User: A glutamate in the middle of a strongly acidic helix marks this site on a SiaC family regulatory phosphoprotein domain-containing protein from Bacteroidota. How does my antibody Fv meet it?

Target sequence: MSMKSLIIDSTANSPKILFDPDTSSFEISGESRPENASVFYKPVMDWIKELETFFTEQDMPVNSPFIFKFRFEYFNSTSAKFILDFCKKLGRLHSLGHPIVVHWHYEEDDEDMLEVGQEMSRMSKFPFELVREAVG

Starting Fv: VH: QVQLVQSGAEVKKPGASVKVSCKASGYISSDKSMHWVRQAPGQGLEWMGRIGRDPSRNKYAPRLQDRVTMTRDTSTSTVYMELSSLRSEDTAVYYCARFGPNQFGGTDYWGQGTTVTVSS VL: DVVMTQSPLSLPVTLGQPASISCKSSQSLLNKKNVQLLNWFQQRPGQSPRRLIYEASNRDSGVPDRFSGSGSGTDFTLKISRVEAEDVGVYYCMQSVQFPYTFGQGTRLEIK

Co-folded model of the target and the binder:
Amino acid sequence: MSMKSLIIDSTANSPKILFDPDTSSFEISGESRPENASVFYKPVMDWIKELETFFTEQDMPVNSPFIFKFRFEYFNSTSAKFILDFCKKLGRLHSLGHPIVVHWHYEEDDEDMLEVGQEMSRMSKFPFELVREAVG
Amino acid sequence: QVQLVQSGAEVKKPGASVKVSCKASGYISSDKSMHWVRQAPGQGLEWMGRIGRDPSRNKYAPRLQDRVTMTRDTSTSTVYMELSSLRSEDTAVYYCARFGPNQFGGTDYWGQGTTVTVSS
Amino acid sequence: DVVMTQSPLSLPVTLGQPASISCKSSQSLLNKKNVQLLNWFQQRPGQSPRRLIYEASNRDSGVPDRFSGSGSGTDFTLKISRVEAEDVGVYYCMQSVQFPYTFGQGTRLEIK
């Protein structure tokens, strides 16, 4: 693959981003309440635009799935706007027949994060796999 | 466009039961949580409970839990609240409500209310 | 149960003037994710309630920016910067940090 990786370490207020085509890892995790959400998410949004271009330029369908794992502990409404835009772009790629899969993780006692995943899927117009994680 | 439409007004005698329906229309998933809130005449709001994705996630206000049952019919996108052993102090307007996820700043949705009058 | 106490319970206001409503909780409304789970609702005469504010300070969709919420822990405030005729109604705070969810007694806002 000729897609560039995007790797951002987490902080107390911003999630980890691990989009690494070389290892087929596509994950965003942790807490999202960055001081400036547009600045934090700009490289994330740029990366998904490059992914759209990548799929447009392929002559043959890519058969291996791109599994995007969302493991948020929390995110605020400002972050939600960017996460939704990202998921909508994934939904467009999925509707064009590209092998996009979303795993939306939630803790089993977190009814709110479960419902957020359901709503994110509805607004992005493609099904997510809702992955329950046991509370240890 | 999401709407919550409730069943019509009810007049009941003490000791009876009432079952109020709340039908969701529009793009609401049938497996989302729904809350019930009541308001006695001239009084404030009282949370009664939440029907969750499945029965194990239902939560009821402790002072009502031995008299209230909430159920769901996913095939019709309808939830039900049943209150038994009615007393005159159960006279109220009963609302169903859906609180959207906070992350989206979404609009909450409320049914129009169902008046239940308990009188001898 | 978390007890929610509003003041004042009756609030006459001149059109165009500010209004302020206090809500105090018997315990902190901060959840394990450091989110203040305090909500404000408006109920206009004859209507169902409508949420105005969630997470103490965030306006819900379509709520005018003259409404603002503030506060943390146990002390919260709803402010209306310039009261309009359509703001007449009863305002409730509600905690959603633990079951059962509980409302304040309500503050009736009137135009004097």

Reply: That glutamate is E115, and it pairs with H:R98 and hydrogen-bonds to H:S33. H: and L: mark the binder's heavy and light chains, each numbered sequentially, and target residues have no prefix. CDR-H3 lies against F75, V116, E119, M120 and M123, while CDR-L1 reaches the loops around Y74 and D109. All structures and outcomes here are computed predictions, with nothing measured. Each variant is compared with the template, the best design so far.

User: What does H:S33R do in CDR-H1?

Reply: The modelled interface improves greatly. Serine hydrogen-bonds only to E115, whereas arginine keeps the backbone hydrogen bond and forms salt bridges with E111, D112 and E115. A long, positive side chain appears to suit this acidic cluster, even though H:R57 loses its bond to the E108 backbone. This variant becomes the template.

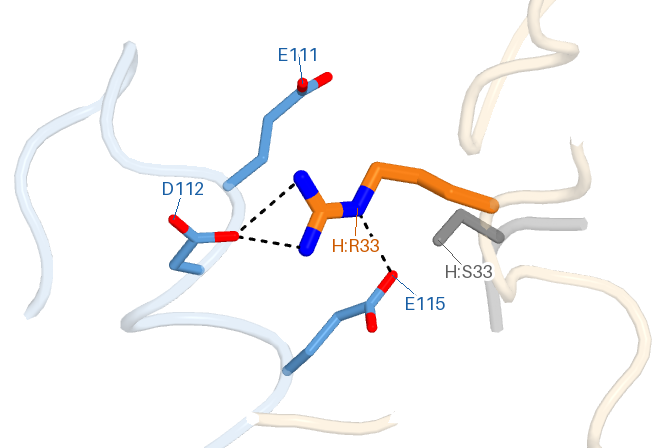
H:S33R beside E111, D112 and E115, with the old side chain gray, the new one orange and target residues blue. Throughout, dashed lines are the polar contacts of just the one model drawn; the text counts only contacts that most of the models share.

User: And H:K32T/H:R33K, in the same loop?

Reply: The modelled interface deteriorates. Threonine only grazes E115, giving up the hydrogen bond to Q118 and the salt bridge to E119 that H:K32 makes. Lysine at H:33 still pairs with D112 and E115 but loses the E111 salt bridge. Either replacement could be responsible, and neither is kept.

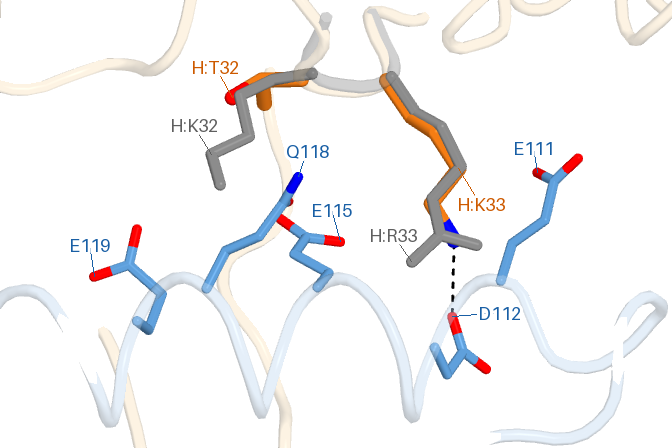
H:K32T/H:R33K with E111, D112, E115, Q118 and E119.

User: How does H:F104M fare in CDR-H3?

Reply: It leaves the modelled interface about level, so phenylalanine stays. Methionine covers V116, E119 and M120 but misses M123. Nearby, H:P101 gains contact with D112 and H:Q103 loses its hydrogen bond to the F75 backbone. Another hydrophobic side chain seems able to serve this patch.

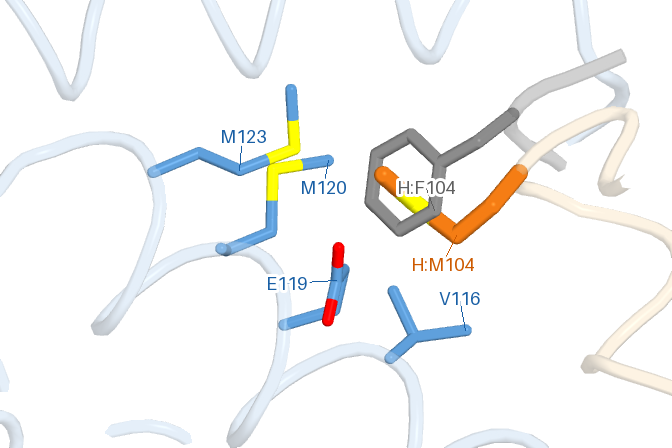
H:F104M with V116, E119, M120 and M123.

User: What about H:R57M in CDR-H2?

Reply: There is no appreciable change, and the template stands. In this template the arginine only brushes E108 and E111, while methionine rests against E111. The charge probably contributes little in that arrangement.

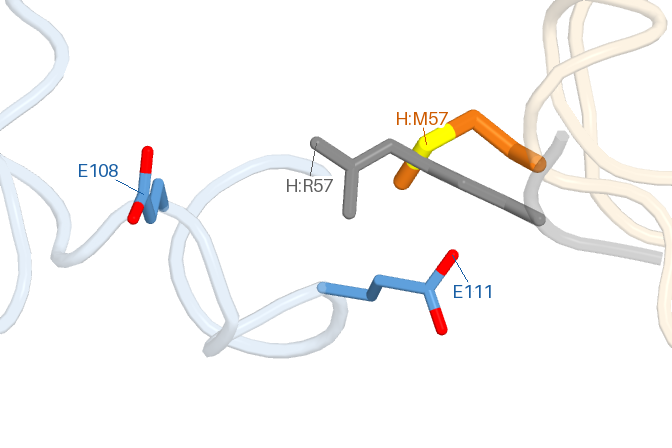
H:R57M near E108 and E111.

User: What happens with H:N102D in CDR-H3?

Reply: The modelled interface holds steady, and the replacement is not adopted. Asparagine and aspartate both make only glancing contact with S77, which may be why an added negative charge is tolerated on so acidic a target.

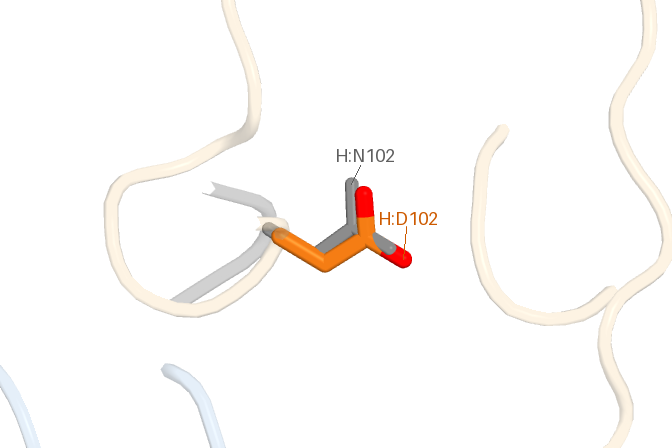
H:N102D, with no target residue close enough to be drawn.

User: And L:E55N in CDR-L2?

Reply: The modelled interface deteriorates sharply, so glutamate stays. L:E55 only skims Y74 in the template, yet the variant has no reliable predicted pose. That faint contact does not explain so large an effect.

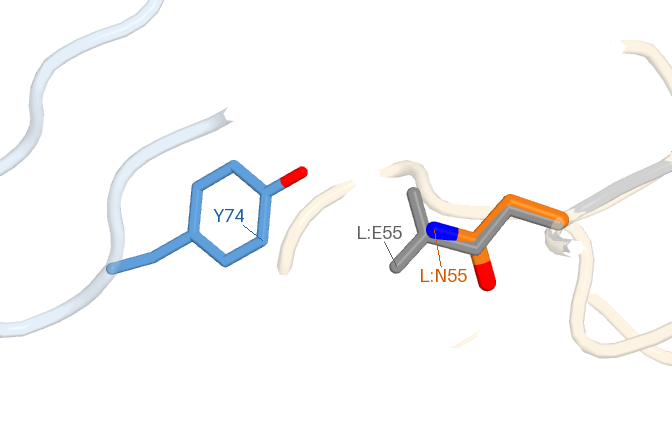
L:E55N near Y74, with the variant laid onto the template's pose.

User: What comes of H:R33S/H:P101Y, spanning CDR-H1 and CDR-H3?

Reply: A large deterioration of the modelled interface follows, and the pair is dropped. The variant cannot be placed on the target with confidence. It removes the arginine that pairs with the acidic cluster and the proline that sits against V116 and E119. Since the starting design has a pose with serine at H:33, the bulky tyrosine plausibly adds trouble of its own, perhaps by crowding the helix or reshaping the loop.

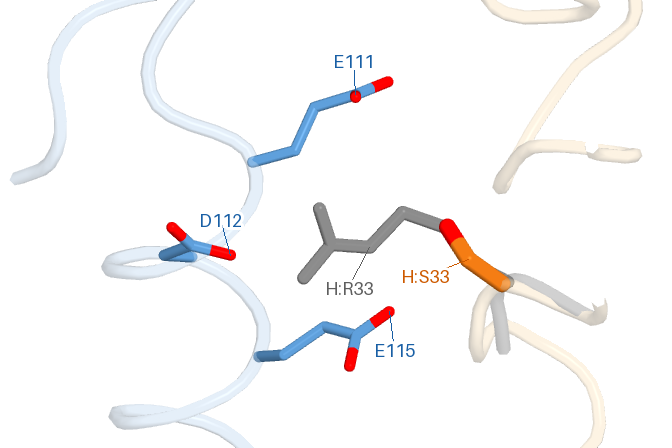
H:R33S with E111, D112 and E115, the variant laid onto the template's pose.

User: How about H:R53Q in CDR-H2?

Reply: The modelled interface improves, making this the new template. Arginine pairs with E111 and leans on L114, whereas glutamine hydrogen-bonds to Q118. Around it, H:R57 regains the E108 backbone and settles against E111, and H:Y27 bonds to E119. However, H:R33 loses its E111 salt bridge and H:Q103 its bond to F75. One reading is that fewer arginines competing for E111 let the loops sit more comfortably.

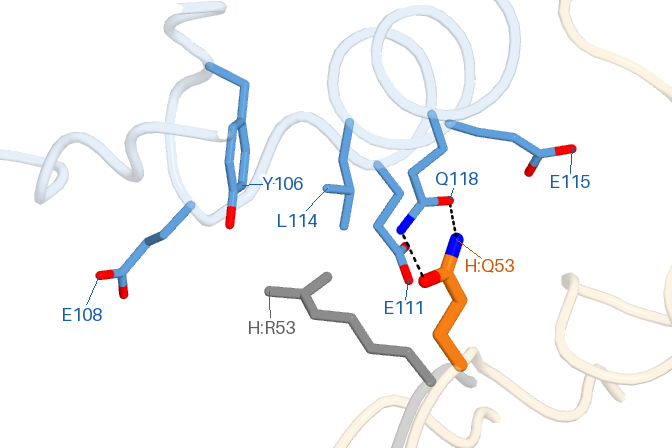
H:R53Q with Y106, E108, E111, L114, E115 and Q118.

User: What does H:Y27Q do in CDR-H1?

Reply: The result is about even, and the template is retained. Tyrosine lies against E119 and R122 and hydrogen-bonds to both, while glutamine finds no lasting contact. H:K32 picks up packing against Q118, which might compensate.

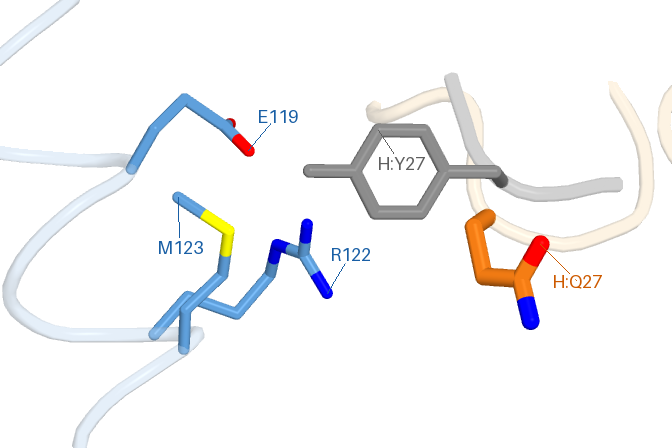
H:Y27Q with E119, R122 and M123.

User: And H:Y27N?

Reply: Again the modelled interface is essentially unchanged, and tyrosine stays. Asparagine also lets go of E119 and R122, this time with no gain elsewhere. Together, these variants suggest that the tyrosine's contacts are dispensable.

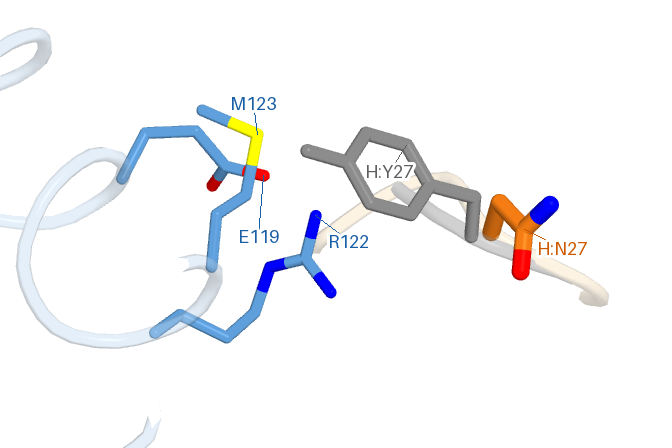
H:Y27N with E119, R122 and M123.

User: What does H:R33S alone do to the current template?

Reply: It makes the modelled interface deteriorate, so arginine is kept. Serine hydrogen-bonds to E111 and E115, and H:Q53 and H:Q103 gain hydrogen bonds too. But the salt bridges from H:33 to D112 and E115 disappear, as does the packing of H:P101 against E115. Neutral hydrogen bonds seem a poor substitute for charge pairing here.

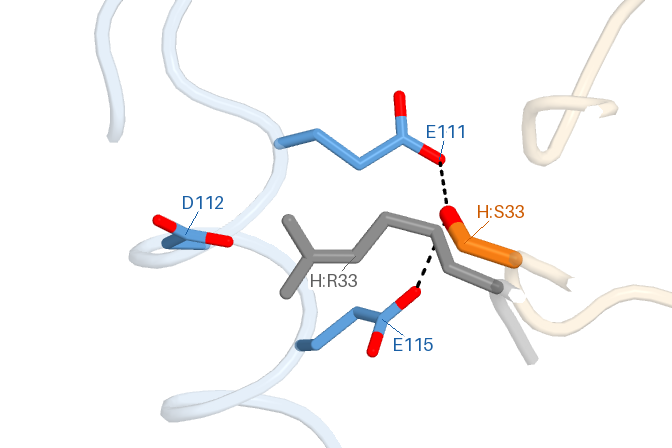
H:R33S with E111, D112 and E115.

User: How does H:K32Y/H:Q103L fare, in CDR-H1 and CDR-H3?

Reply: With this pair the modelled interface deteriorates, and the template stands. Tyrosine trades the lysine's contacts with E115 and Q118 for packing and a hydrogen bond at E119, and H:Q53 also releases Q118. Leucine keeps the glutamine's contacts with F75 and V116 and adds N76 and A80. This variant alone cannot show which replacement is costly.

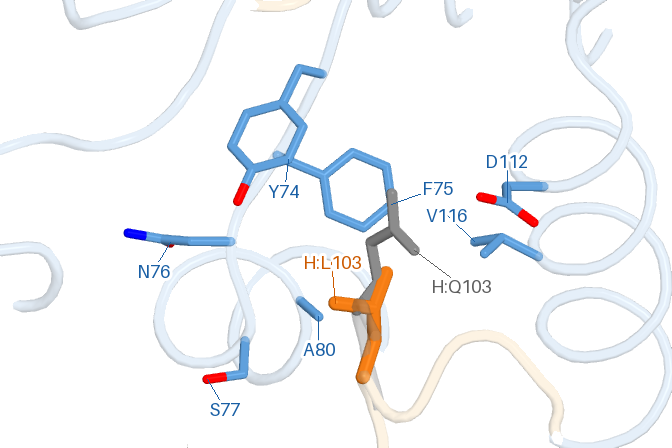
H:Q103L with Y74, F75, N76, S77, A80, D112 and V116.

User: And H:Q103L by itself?

Reply: The modelled interface deteriorates here too, so leucine is unfavorable on its own and is set aside. It touches A80 as well as F75 and V116, but H:F104 shifts from V116 to A80, and H:K32 exchanges its Q118 hydrogen bond for an E119 salt bridge. A branched, nonpolar side chain may disturb the seating of CDR-H3. Leucine also cannot make the side-chain hydrogen bond that glutamine offers the F75 backbone in some variants, though this template lacks that bond as well.

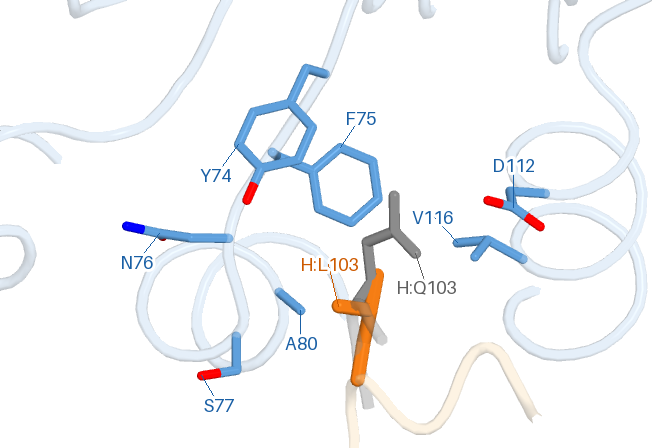
H:Q103L alone, with target residues including F75, A80 and V116.

User: What about H:R33S/H:Q53S, in CDR-H1 and CDR-H2?

Reply: The modelled interface deteriorates, and neither serine is carried forward. H:S33 hydrogen-bonds to E115 in place of the salt bridges to D112 and E115. H:S53 loses Q118 and bonds to E111 through its own backbone, while H:R50 loses its E111 salt bridge. Because H:R33S is unfavorable alone, the share of H:Q53S is unclear.

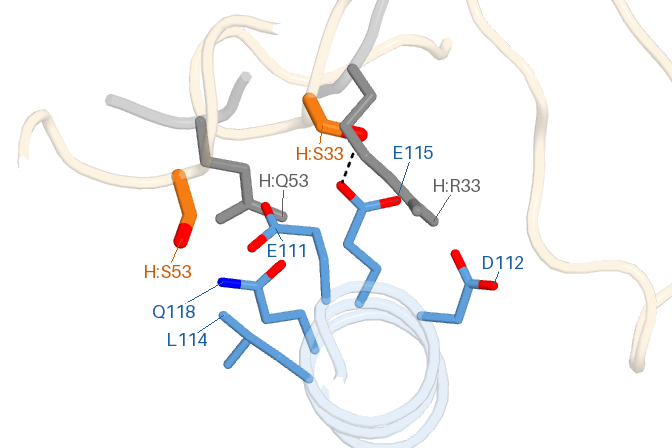
H:R33S/H:Q53S with E111, D112, L114, E115 and Q118.

User: What happens with H:N102P/L:D60A, in CDR-H3 and CDR-L2?

Reply: The modelled interface improves, and both replacements enter the template. Where asparagine only grazes S77, proline rests against D112, and H:Q103 recovers its hydrogen bond to the F75 backbone. L:60 has no stable target contact as either aspartate or alanine. Proline may stiffen the loop, and removing a negative charge may ease repulsion from the acidic target, but their effects cannot be separated.

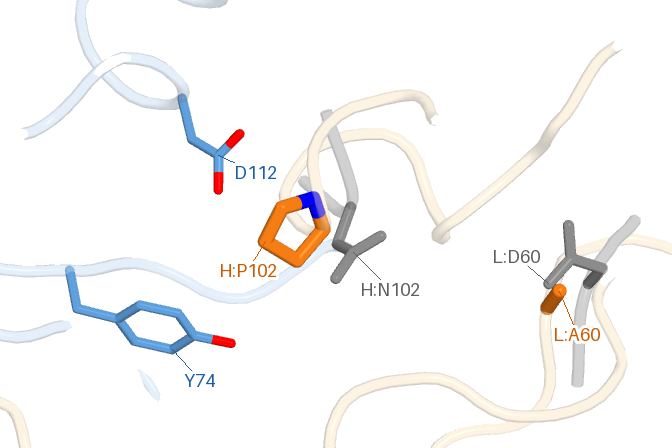
H:N102P/L:D60A with Y74 and D112.

User: Which design is best overall?

Reply: The one carrying H:S33R/H:R53Q/H:N102P/L:D60A. Its modelled interface is greatly improved over the start and is predicted with confidence.

Final Fv: VH: QVQLVQSGAEVKKPGASVKVSCKASGYISSDKRMHWVRQAPGQGLEWMGRIGQDPSRNKYAPRLQDRVTMTRDTSTSTVYMELSSLRSEDTAVYYCARFGPPQFGGTDYWGQGTTVTVSS VL: DVVMTQSPLSLPVTLGQPASISCKSSQSLLNKKNVQLLNWFQQRPGQSPRRLIYEASNRASGVPDRFSGSGSGTDFTLKISRVEAEDVGVYYCMQSVQFPYTFGQGTRLEIK

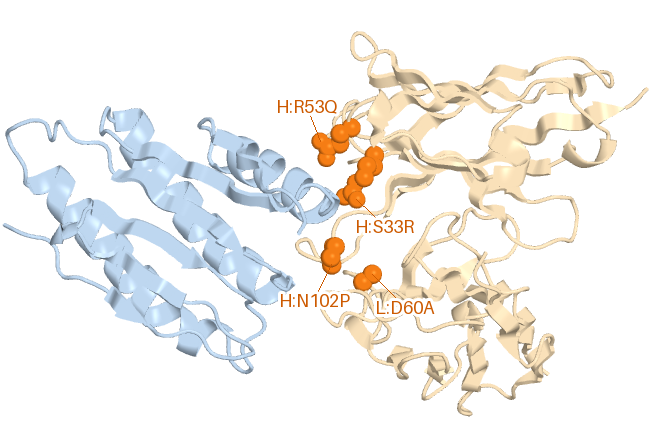
The whole final complex, with the target pale blue, the binder pale orange and side chains that differ from the start as orange spheres.

User: So what does this target want from a binder?

Reply: The predictions favor well-placed positive charge against the acidic helix, most clearly arginine at H:33 facing D112 and E115. In the final model, H:R98 also pairs with E115, H:K32 with E119, and H:R50 and H:R57 with E111, while L:K32 and L:K33 meet the acidic residues around E107. More charge is not always preferred, since neutral glutamine does better than arginine at H:53.

In CDR-H3, they favor compact proline at H:101, polar glutamine at H:103 beside F75, and phenylalanine or methionine at H:104 over V116 and M120. Proline at H:102 and alanine at L:60 are supported only as a pair. H:27 and H:57 tolerate the replacements tried.

The predictions argue against serine at H:33, leucine at H:103 and asparagine at L:55. Tyrosine at H:101 and the loss of lysine at H:32 also look risky, although both appear only alongside other replacements.